User: The target is a cyclophilin-like domain-containing protein from Thalassospira marina.

Target sequence: MGATVMKVSLLFDDDSVQFALPDNPTARDLLALVPFDVHITDFGQREAIGFLPRPLAVSGPLTKDLSIGDLAYFPKGPYLSVFHNDQRPIIPTSGAIIVGRAICGLKNLAFYDGVSATMMPAVISPKQPSNHRPFAEAV

Starting nanobody, numbered sequentially: QVQLVESGGGLVQAGGSLRLSCAASGISISDSIMAWYRQDPGKQRALVARINDASQANYDDSVKGRFTISRDNAKNTVHLQMNSLKPEDTAVYYCNALSLSGRGFYWGQGTQVTVSS

Predicted complex (target, then binder):
């Protein structure tokens, strides 16, 4: 049960960002909410922000320890952030729950502001078994 | 309904100081992330400083030690104290709010800062 990797994709017209989701109740509730449309706004060329259509389940302690590639849920919006170019983000003092980690396509976020995107369950790909990763990503 | 109004821009000589103000209405800044951006002609807006609901701040490296962002929740205002100004600080400065209660991003109209040598 705990070894299954949950994934979602954020889809723009021609691009996507894929996230691996940790096994926590908030991330599971995000997976239960997909698919949904979200308006993506860029914040300072450092993070992409999208307000959610409903709150997610909150479990465990909130954190302020966020890094580039984290998909963070902020209950007070509620909103999601993806930090794509800010090693030390400034966030609400209430903190966030990490609900994902970008595994590909993170740099695509630099090109989208004020757009509609769709968060989707990840497509199961038969041509990408667990050992079929590009060598450069392993280094 | 939400409005951010910048003031305090102007012409100043290099080495001088200016204090920008941003008055918010239609939202409370008390649980918002407030920011200042600046925009050179023909370029995208660039982040200068951000401040969270507990007055923790960070700065672009080019202004660190010279600029200070602050908030006054009672007056619903945010400020940018700009010291030791350089000609390269010349830009339109914009106030920005990530408002949790307003569920959105809001921008001011901008205020011009011109630093002459």
């Amino acid at each position: 049960m705990g070894a299954t990797v949950m994934k979602v994709s954020l889809l723009f017209d021609d691009d996507s960002v894929q996230f691996a989701l940790p096994d926590n109740p908030t991330a599971r509730d995000l997976l239960a909410l997909v698919p949904f449309d979200v308006h993506i706004t860029d914040f300072g060329q450092r993070e992409a922000i999208g307000f959610l259509p409903r709150p997610l389940a909150v479990s465990g302690p909130l954190t302020k320890d966020l890094s580039i590639g984290d998909l963070a849920y902020f209950p007070k919006g509620p909103y999601l952030s993806v930090f794509h170019n800010d090693q030390r983000p400034i966030i609400p003092t209430s903190g966030a729950i990490i609900v994902g980690r970008a595994i590909c396509g993170l740099k695509n976020l630099a090109f989208y502001d004020g757009v509609s995107a769709t968060m989707m369950p990840a497509v199961i790909s038969p041509k990408q078994p667990s050992n079929h990763r590009p060598f450069a990503e392993a280094v | 309904q939400v409005q951010l109004v910048e003031s305090g821009g102007g012409l100043v000589q290099a080495g001088g100081s200016l204090r920008l103000s941003c008055a918010a209405s239609g939202i409370s800044i008390s649980d918002s992330i407030m920011a200042w951006y600046r925009q050179d002609p023909g370029k995208q807006r660039a982040l200068v400083a951000r401040i969270n609901d507990a007055s923790q701040a960070n700065y672009d490296d080019s202004v660190k030690g010279r600029f200070t962002i602050s908030r006054d929740n009672a007056k619903n205002t945010v400020h940018l104290q700009m010291n030791s100004l350089k000609p390269e600080d010349t830009a339109v400065y914009y106030c920005n709010a990530l408002s949790l209660s307003g569920r959105g991003f809001y921008w001011g109209q901008g205020t011009q800062v011109t630093v002459s040598s």

The structures and binding outcomes here are all computer predictions, with nothing measured.

What does Q56E do to the nanobody?

Expert: It is expected to enhance affinity. In CDR2, Q56 only grazes the target's I90 and T93, whereas the negatively charged E56 forms a salt bridge with the target's K64. That pairing may explain the gain, although a few contacts elsewhere drop out, including the salt bridge from binder D60 to target R46. This mutant becomes the best design so far.

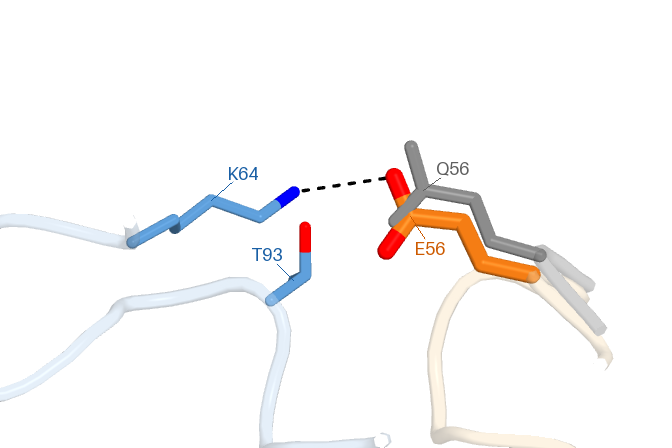
Q56E beside target K64 and T93, with the old side chain in gray, the new one in orange and target residues in blue. These views use one predicted model apiece and draw its polar contacts as dashes; the text follows the consensus of the predictions, so the two can differ.

User: What happens with D53E, also in CDR2?

Expert: This swap is expected to reduce affinity. D53 rests against the target's P92 and T93 and hydrogen bonds to the T93 backbone. E53 keeps all of that and adds a hydrogen bond to the T93 side chain, so the contacts don't explain the loss. The longer side chain may be harder to accommodate. D53 stays.

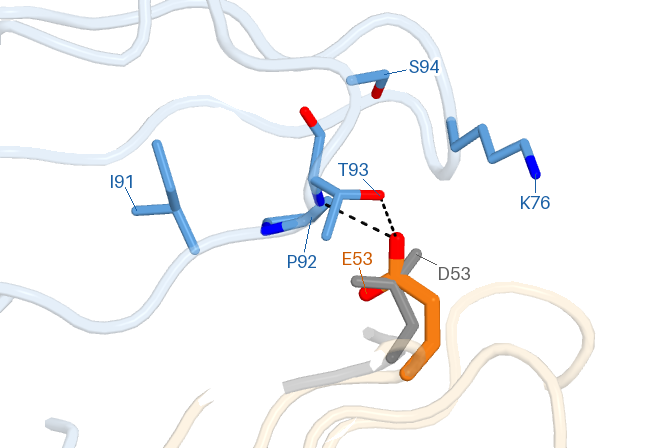
D53E with target K76, I91, P92, T93 and S94.

User: How about A54Y, N58Q and R103H together?

Expert: Predicted affinity is about the same. In CDR2, Y54 barely reaches target T93, which A54 sits against, while Q58 keeps the contacts with target R88 and I90 and adds a hydrogen bond to R46. In CDR3, H103 holds on to target F51 and G77 but loses arginine's hydrogen bond to the L52 backbone. The salt bridge from binder E56 also disappears. Gains and losses may cancel, and none of these swaps is kept.

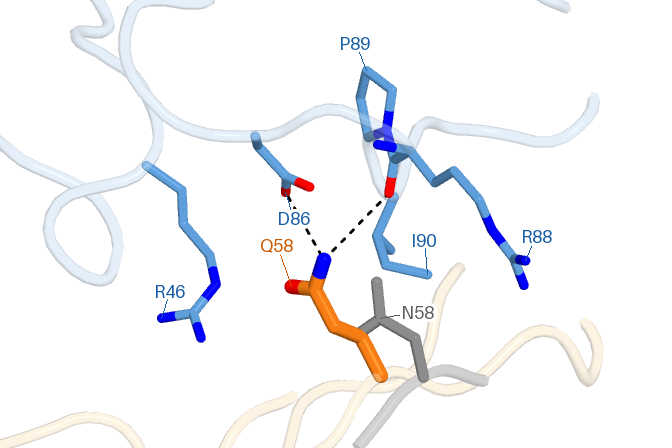
N58Q with target R46, D86, R88, P89 and I90.

User: And F105Y in CDR3?

Expert: A large drop in affinity is expected. F105 lies against the target's T41, F43 and I49, and Y105 no longer reaches I49. Tyrosine differs only by a hydroxyl, so a plausible reading is that this polar group fits poorly on a largely hydrophobic patch and displaces the ring. The design keeps F105.

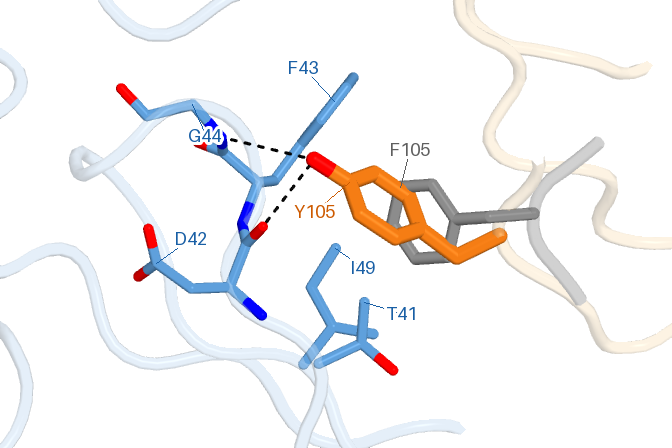
F105Y with target T41, D42, F43, G44 and I49.

User: What comes of combining A54W, R103M and G104Q?

Expert: The combination is expected to leave affinity essentially unchanged. W54 touches target T93, as alanine does. M103 lies against target F51 and G77 but cannot make arginine's hydrogen bonds to the backbone of L52 and G77. Q104, like glycine, only brushes F51. These positions seem tolerant, at least when changed together, and the swaps are set aside.

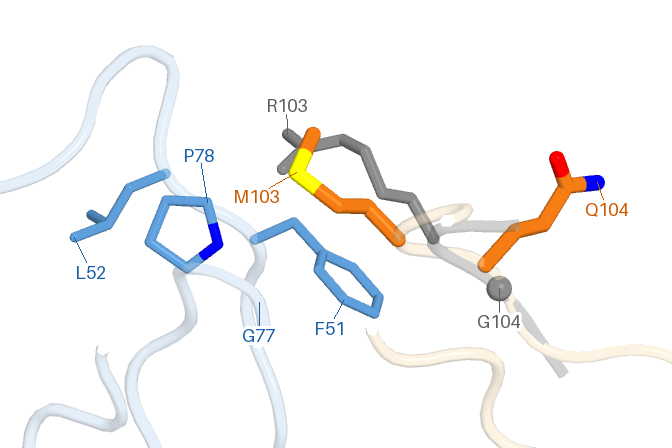
R103M and G104Q with target F51, L52, G77 and P78.

User: What about I51M in the nanobody's CDR2?

Expert: It is expected to reduce affinity sharply. Both isoleucine and methionine scarcely meet target I90, so direct contacts don't account for this. The side chain here usually points into a nanobody's core, and replacing a branched residue with a flexible one may unsettle the binding surface. Binder L98 does lose contact with target F43. I51 remains.

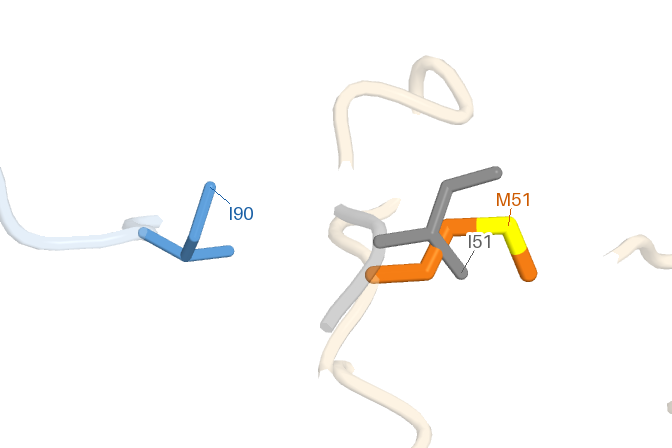
I51M with target I90.

User: How does L98F in CDR3 fare?

Expert: The swap is expected to enhance affinity. L98 touches the target's F43 and F51, and F98 keeps both while extending to I49 and Y79. The broader aromatic ring probably fills this hydrophobic patch more completely. The mutant, carrying Q56E and L98F, is now the best design so far.

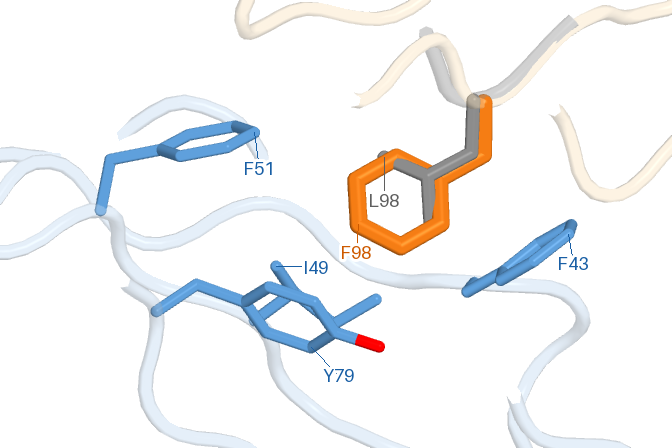
L98F with target F43, I49, F51 and Y79.

User: Suppose N58D, L100P and G102K go in together?

Expert: Enhanced affinity is expected. D58 stays against target I90 and trades a hydrogen bond to the R88 backbone for a salt bridge with R46, though it also sits near the like-charged D86. In CDR3, P100 touches target K76 and Y79 just as leucine does, and may stiffen the loop. Neither G102 nor K102 makes a lasting target contact. This mutant alone cannot show which swap helps, and all three are carried into the best design so far.

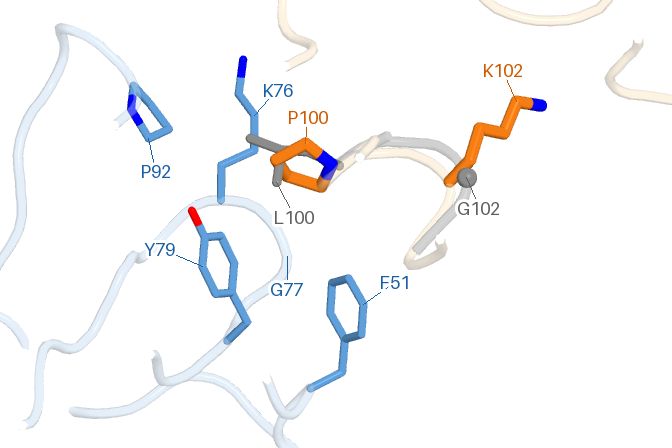
L100P and G102K with target F51, K76, G77, Y79 and P92.

User: What does D58Q do from there?

Expert: No real change in affinity is expected. Q58 gives up the salt bridge with target R46 but hydrogen bonds to R46, D86 and the R88 backbone, still touching I90. A neutral amide can partner either charge and avoids repelling D86, which may make the exchange an even one. D58 stays.

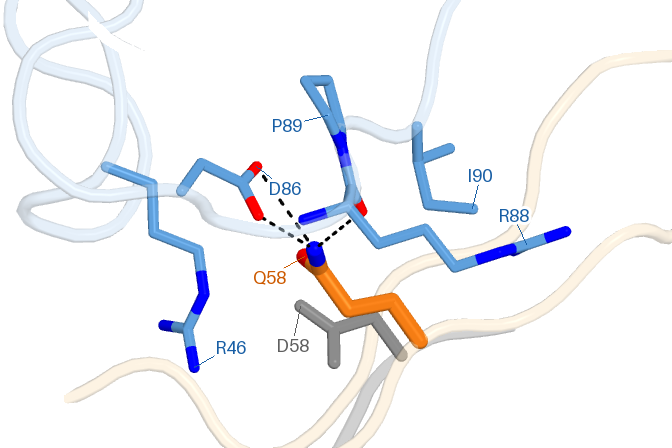
D58Q with target R46, D86, R88, P89 and I90.

User: And D58G, which removes the side chain?

Expert: Predicted affinity again holds steady. G58 loses the salt bridge to target R46 and has only glancing contact with I90, but it also escapes the repulsion from D86. The binder's framework residue D60 pairs with R46 instead, which may compensate. The side chain at 58 appears dispensable, though with no gain the swap is not adopted.

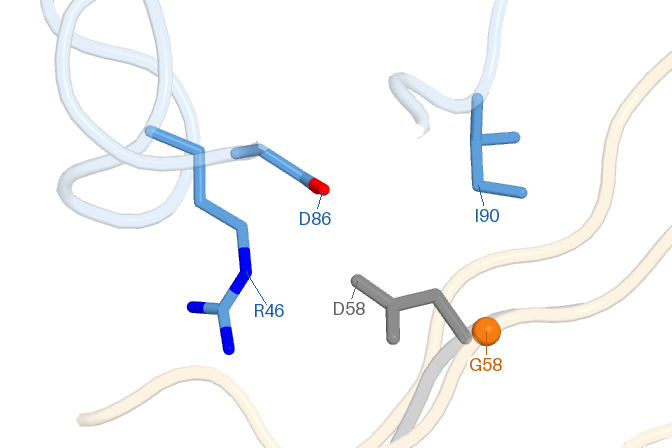
D58G with target R46, D86 and I90.

User: What if D58N restores the original residue?

Expert: That is expected to leave affinity about where it is. N58 recovers its hydrogen bond to the backbone of target R88 and stays against I90, without the salt bridge to R46. Since undoing N58D costs nothing evident, the earlier predicted gain probably comes from L100P, G102K or both. The design continues with D58.

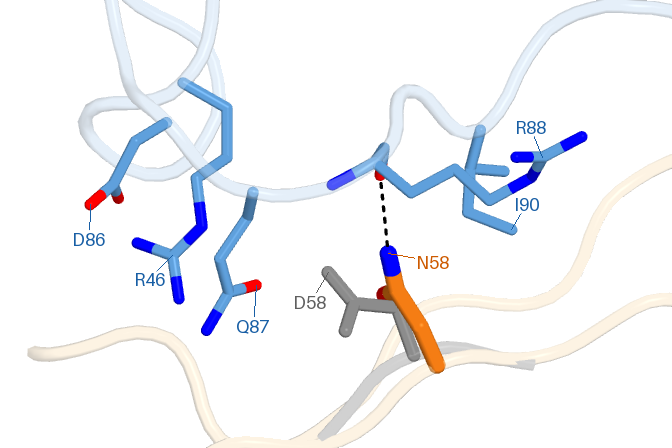
D58N with target R46, D86, Q87, R88 and I90.

User: What is the outcome of F98D?

Expert: It is expected to reduce affinity greatly. F98 nestles among the target's F43, I49, F51 and Y79, while the D98 mutant yields no reliable bound structure, so its contacts are unknown. A small, charged side chain would presumably leave a gap and be costly to bury among hydrophobic residues. F98 is retained.

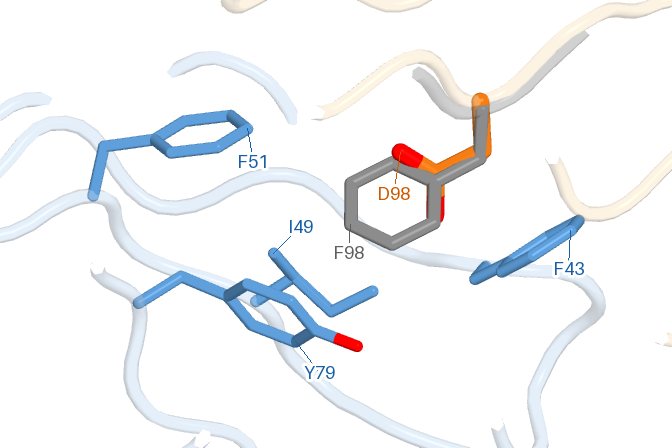
F98D laid onto the earlier design's pose, with target F43, I49, F51 and Y79.

User: How do A54Y, E56I and D58V do as a set?

Expert: Together they are expected to reduce affinity by a wide margin. Y54 keeps the contact with target T93. E56 by now only skims target K64, I90 and T93, and I56 settles against I90. V58 also touches I90 but loses the salt bridge to R46. Other swaps at 58 lose that bridge without a predicted penalty, so it is an unlikely explanation alone. Replacing both acids with hydrophobic residues near the target's positive charges may be the problem, but no single swap can be blamed. None is kept.

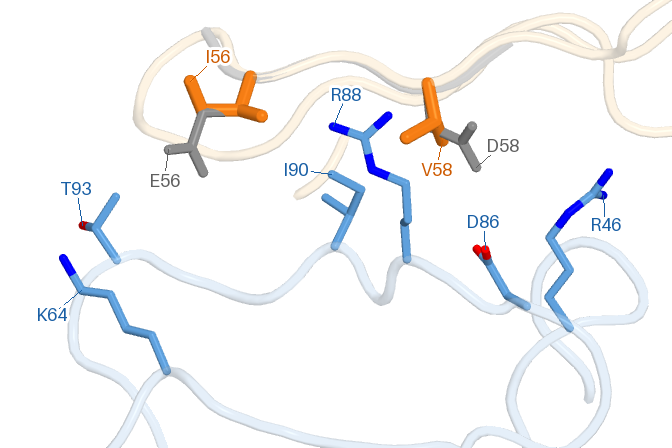
E56I and D58V with target R46, K64, D86, R88, I90 and T93.

User: What about S99V, R103W and F105Y, all in CDR3?

Expert: Here the prediction is for much weaker affinity. S99 grazes target F51, while V99 makes no stable contact. W103 keeps F51 and the hydrogen bond to the G77 backbone but loses the one to L52. Y105 again lets go of target I49. F105Y causes a large predicted loss on its own, making it the likeliest cause, though the other swaps may contribute. The set is dropped.

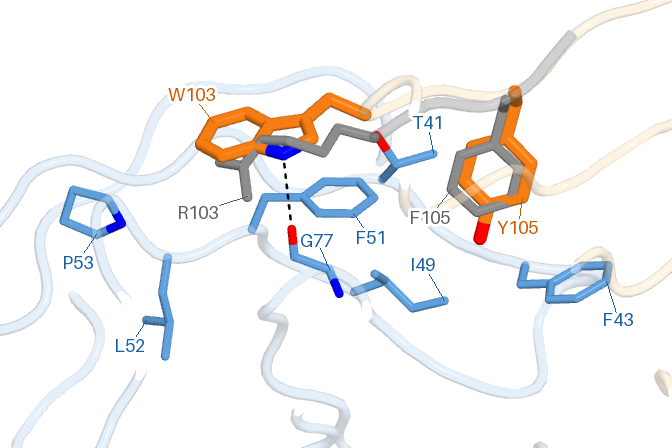
R103W and F105Y with target T41, F43, I49, F51, L52, P53 and G77.

User: What does R103K do by itself?

Expert: Affinity is expected to stay much the same. K103 still lies along target F51 and hydrogen bonds to the G77 backbone, but it sits less snugly against G77 and loses the bond to L52. As the histidine and methionine mutants also suggest, that bond seems optional. R103 stays.

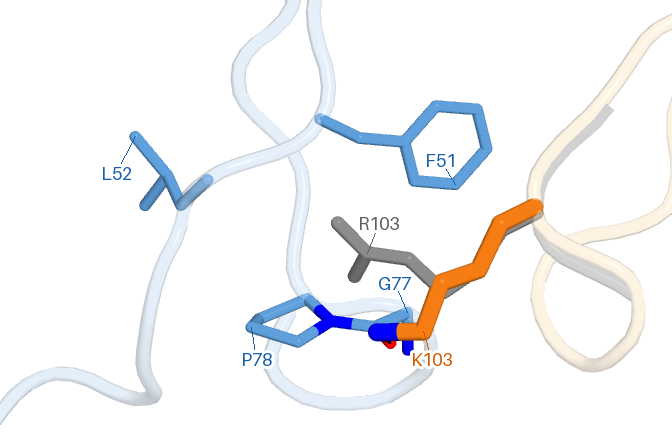
R103K with target F51, L52, G77 and P78.

User: And I33L in CDR1?

Expert: The expected effect on affinity is neutral. I33 contacts the target's F43, I90, I91 and P92, and L33 keeps all but I90. A hydrophobic side chain of the same size apparently serves about as well despite its different branching. The design keeps I33.

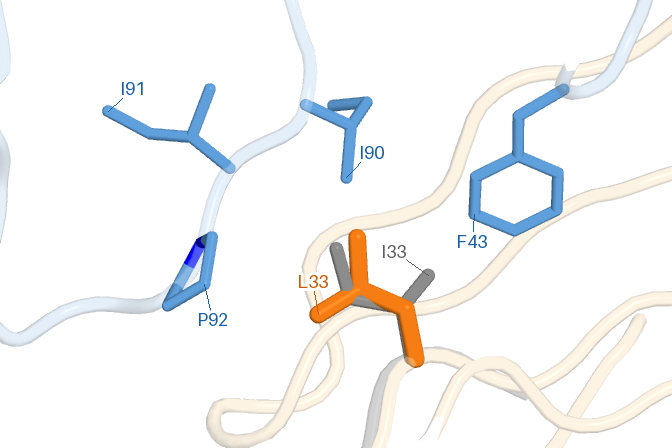
I33L with target F43, I90, I91 and P92.

User: How does D53Q turn out?

Expert: It is expected to reduce affinity. D53 sits against target P92 and T93 and, in this design, hydrogen bonds to both the backbone and side chain of T93. Q53 loses those bonds and barely meets P92, while binder I33 and A35 lose contact with target I91 and F43, respectively. Glutamate keeps the charge and also fares worse, so the shorter length of aspartate may be what suits this spot. D53 remains.

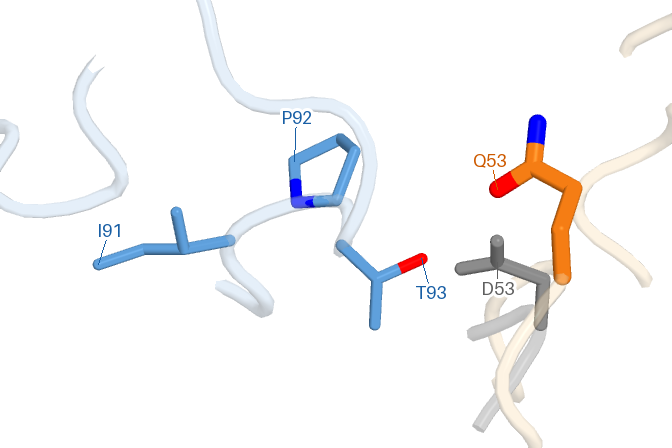
D53Q with target I91, P92 and T93.

User: Which design is best overall?

Expert: It is the one carrying Q56E, N58D, L98F, L100P and G102K. Its predicted affinity is far higher than that of the starting nanobody, and its interface is modelled with confidence.

Final sequence: QVQLVESGGGLVQAGGSLRLSCAASGISISDSIMAWYRQDPGKQRALVARINDASEADYDDSVKGRFTISRDNAKNTVHLQMNSLKPEDTAVYYCNAFSPSKRGFYWGQGTQVTVSS

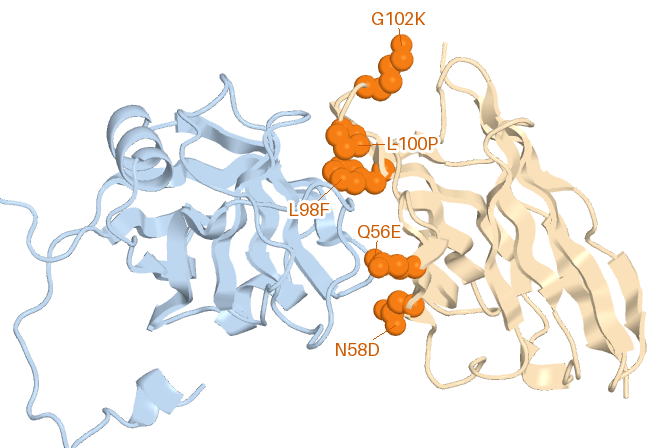
The final complex, with the target in pale blue, the binder in pale orange and the side chains that differ from the start as orange spheres.

User: What does this target want from a binder?

Expert: The predictions favor hydrophobic cover for the target's F43, I49, F51 and Y79, with phenylalanine at binder positions 98 and 105. They also accept either isoleucine or leucine at binder 33, against target F43, I91 and P92.

Around that patch, they favor the short D53 for hydrogen bonding to target T93, and I51 as likely internal support. Binder R50 forms salt bridges with target E47 and D86, though no swap tests its importance. Glutamate is preferred to glutamine at binder 56, even though its salt bridge to target K64 does not persist in the final model. P100 and K102 are favored as a pair, with their separate roles unresolved. Binder positions 58 and 103 accept several side chains, as 54 seems to in combined swaps.

The predictions argue against a charge such as aspartate at 98, a tyrosine hydroxyl at 105, longer side chains at 53, methionine at 51, and the combination of Y54 with hydrophobic residues at 56 and 58.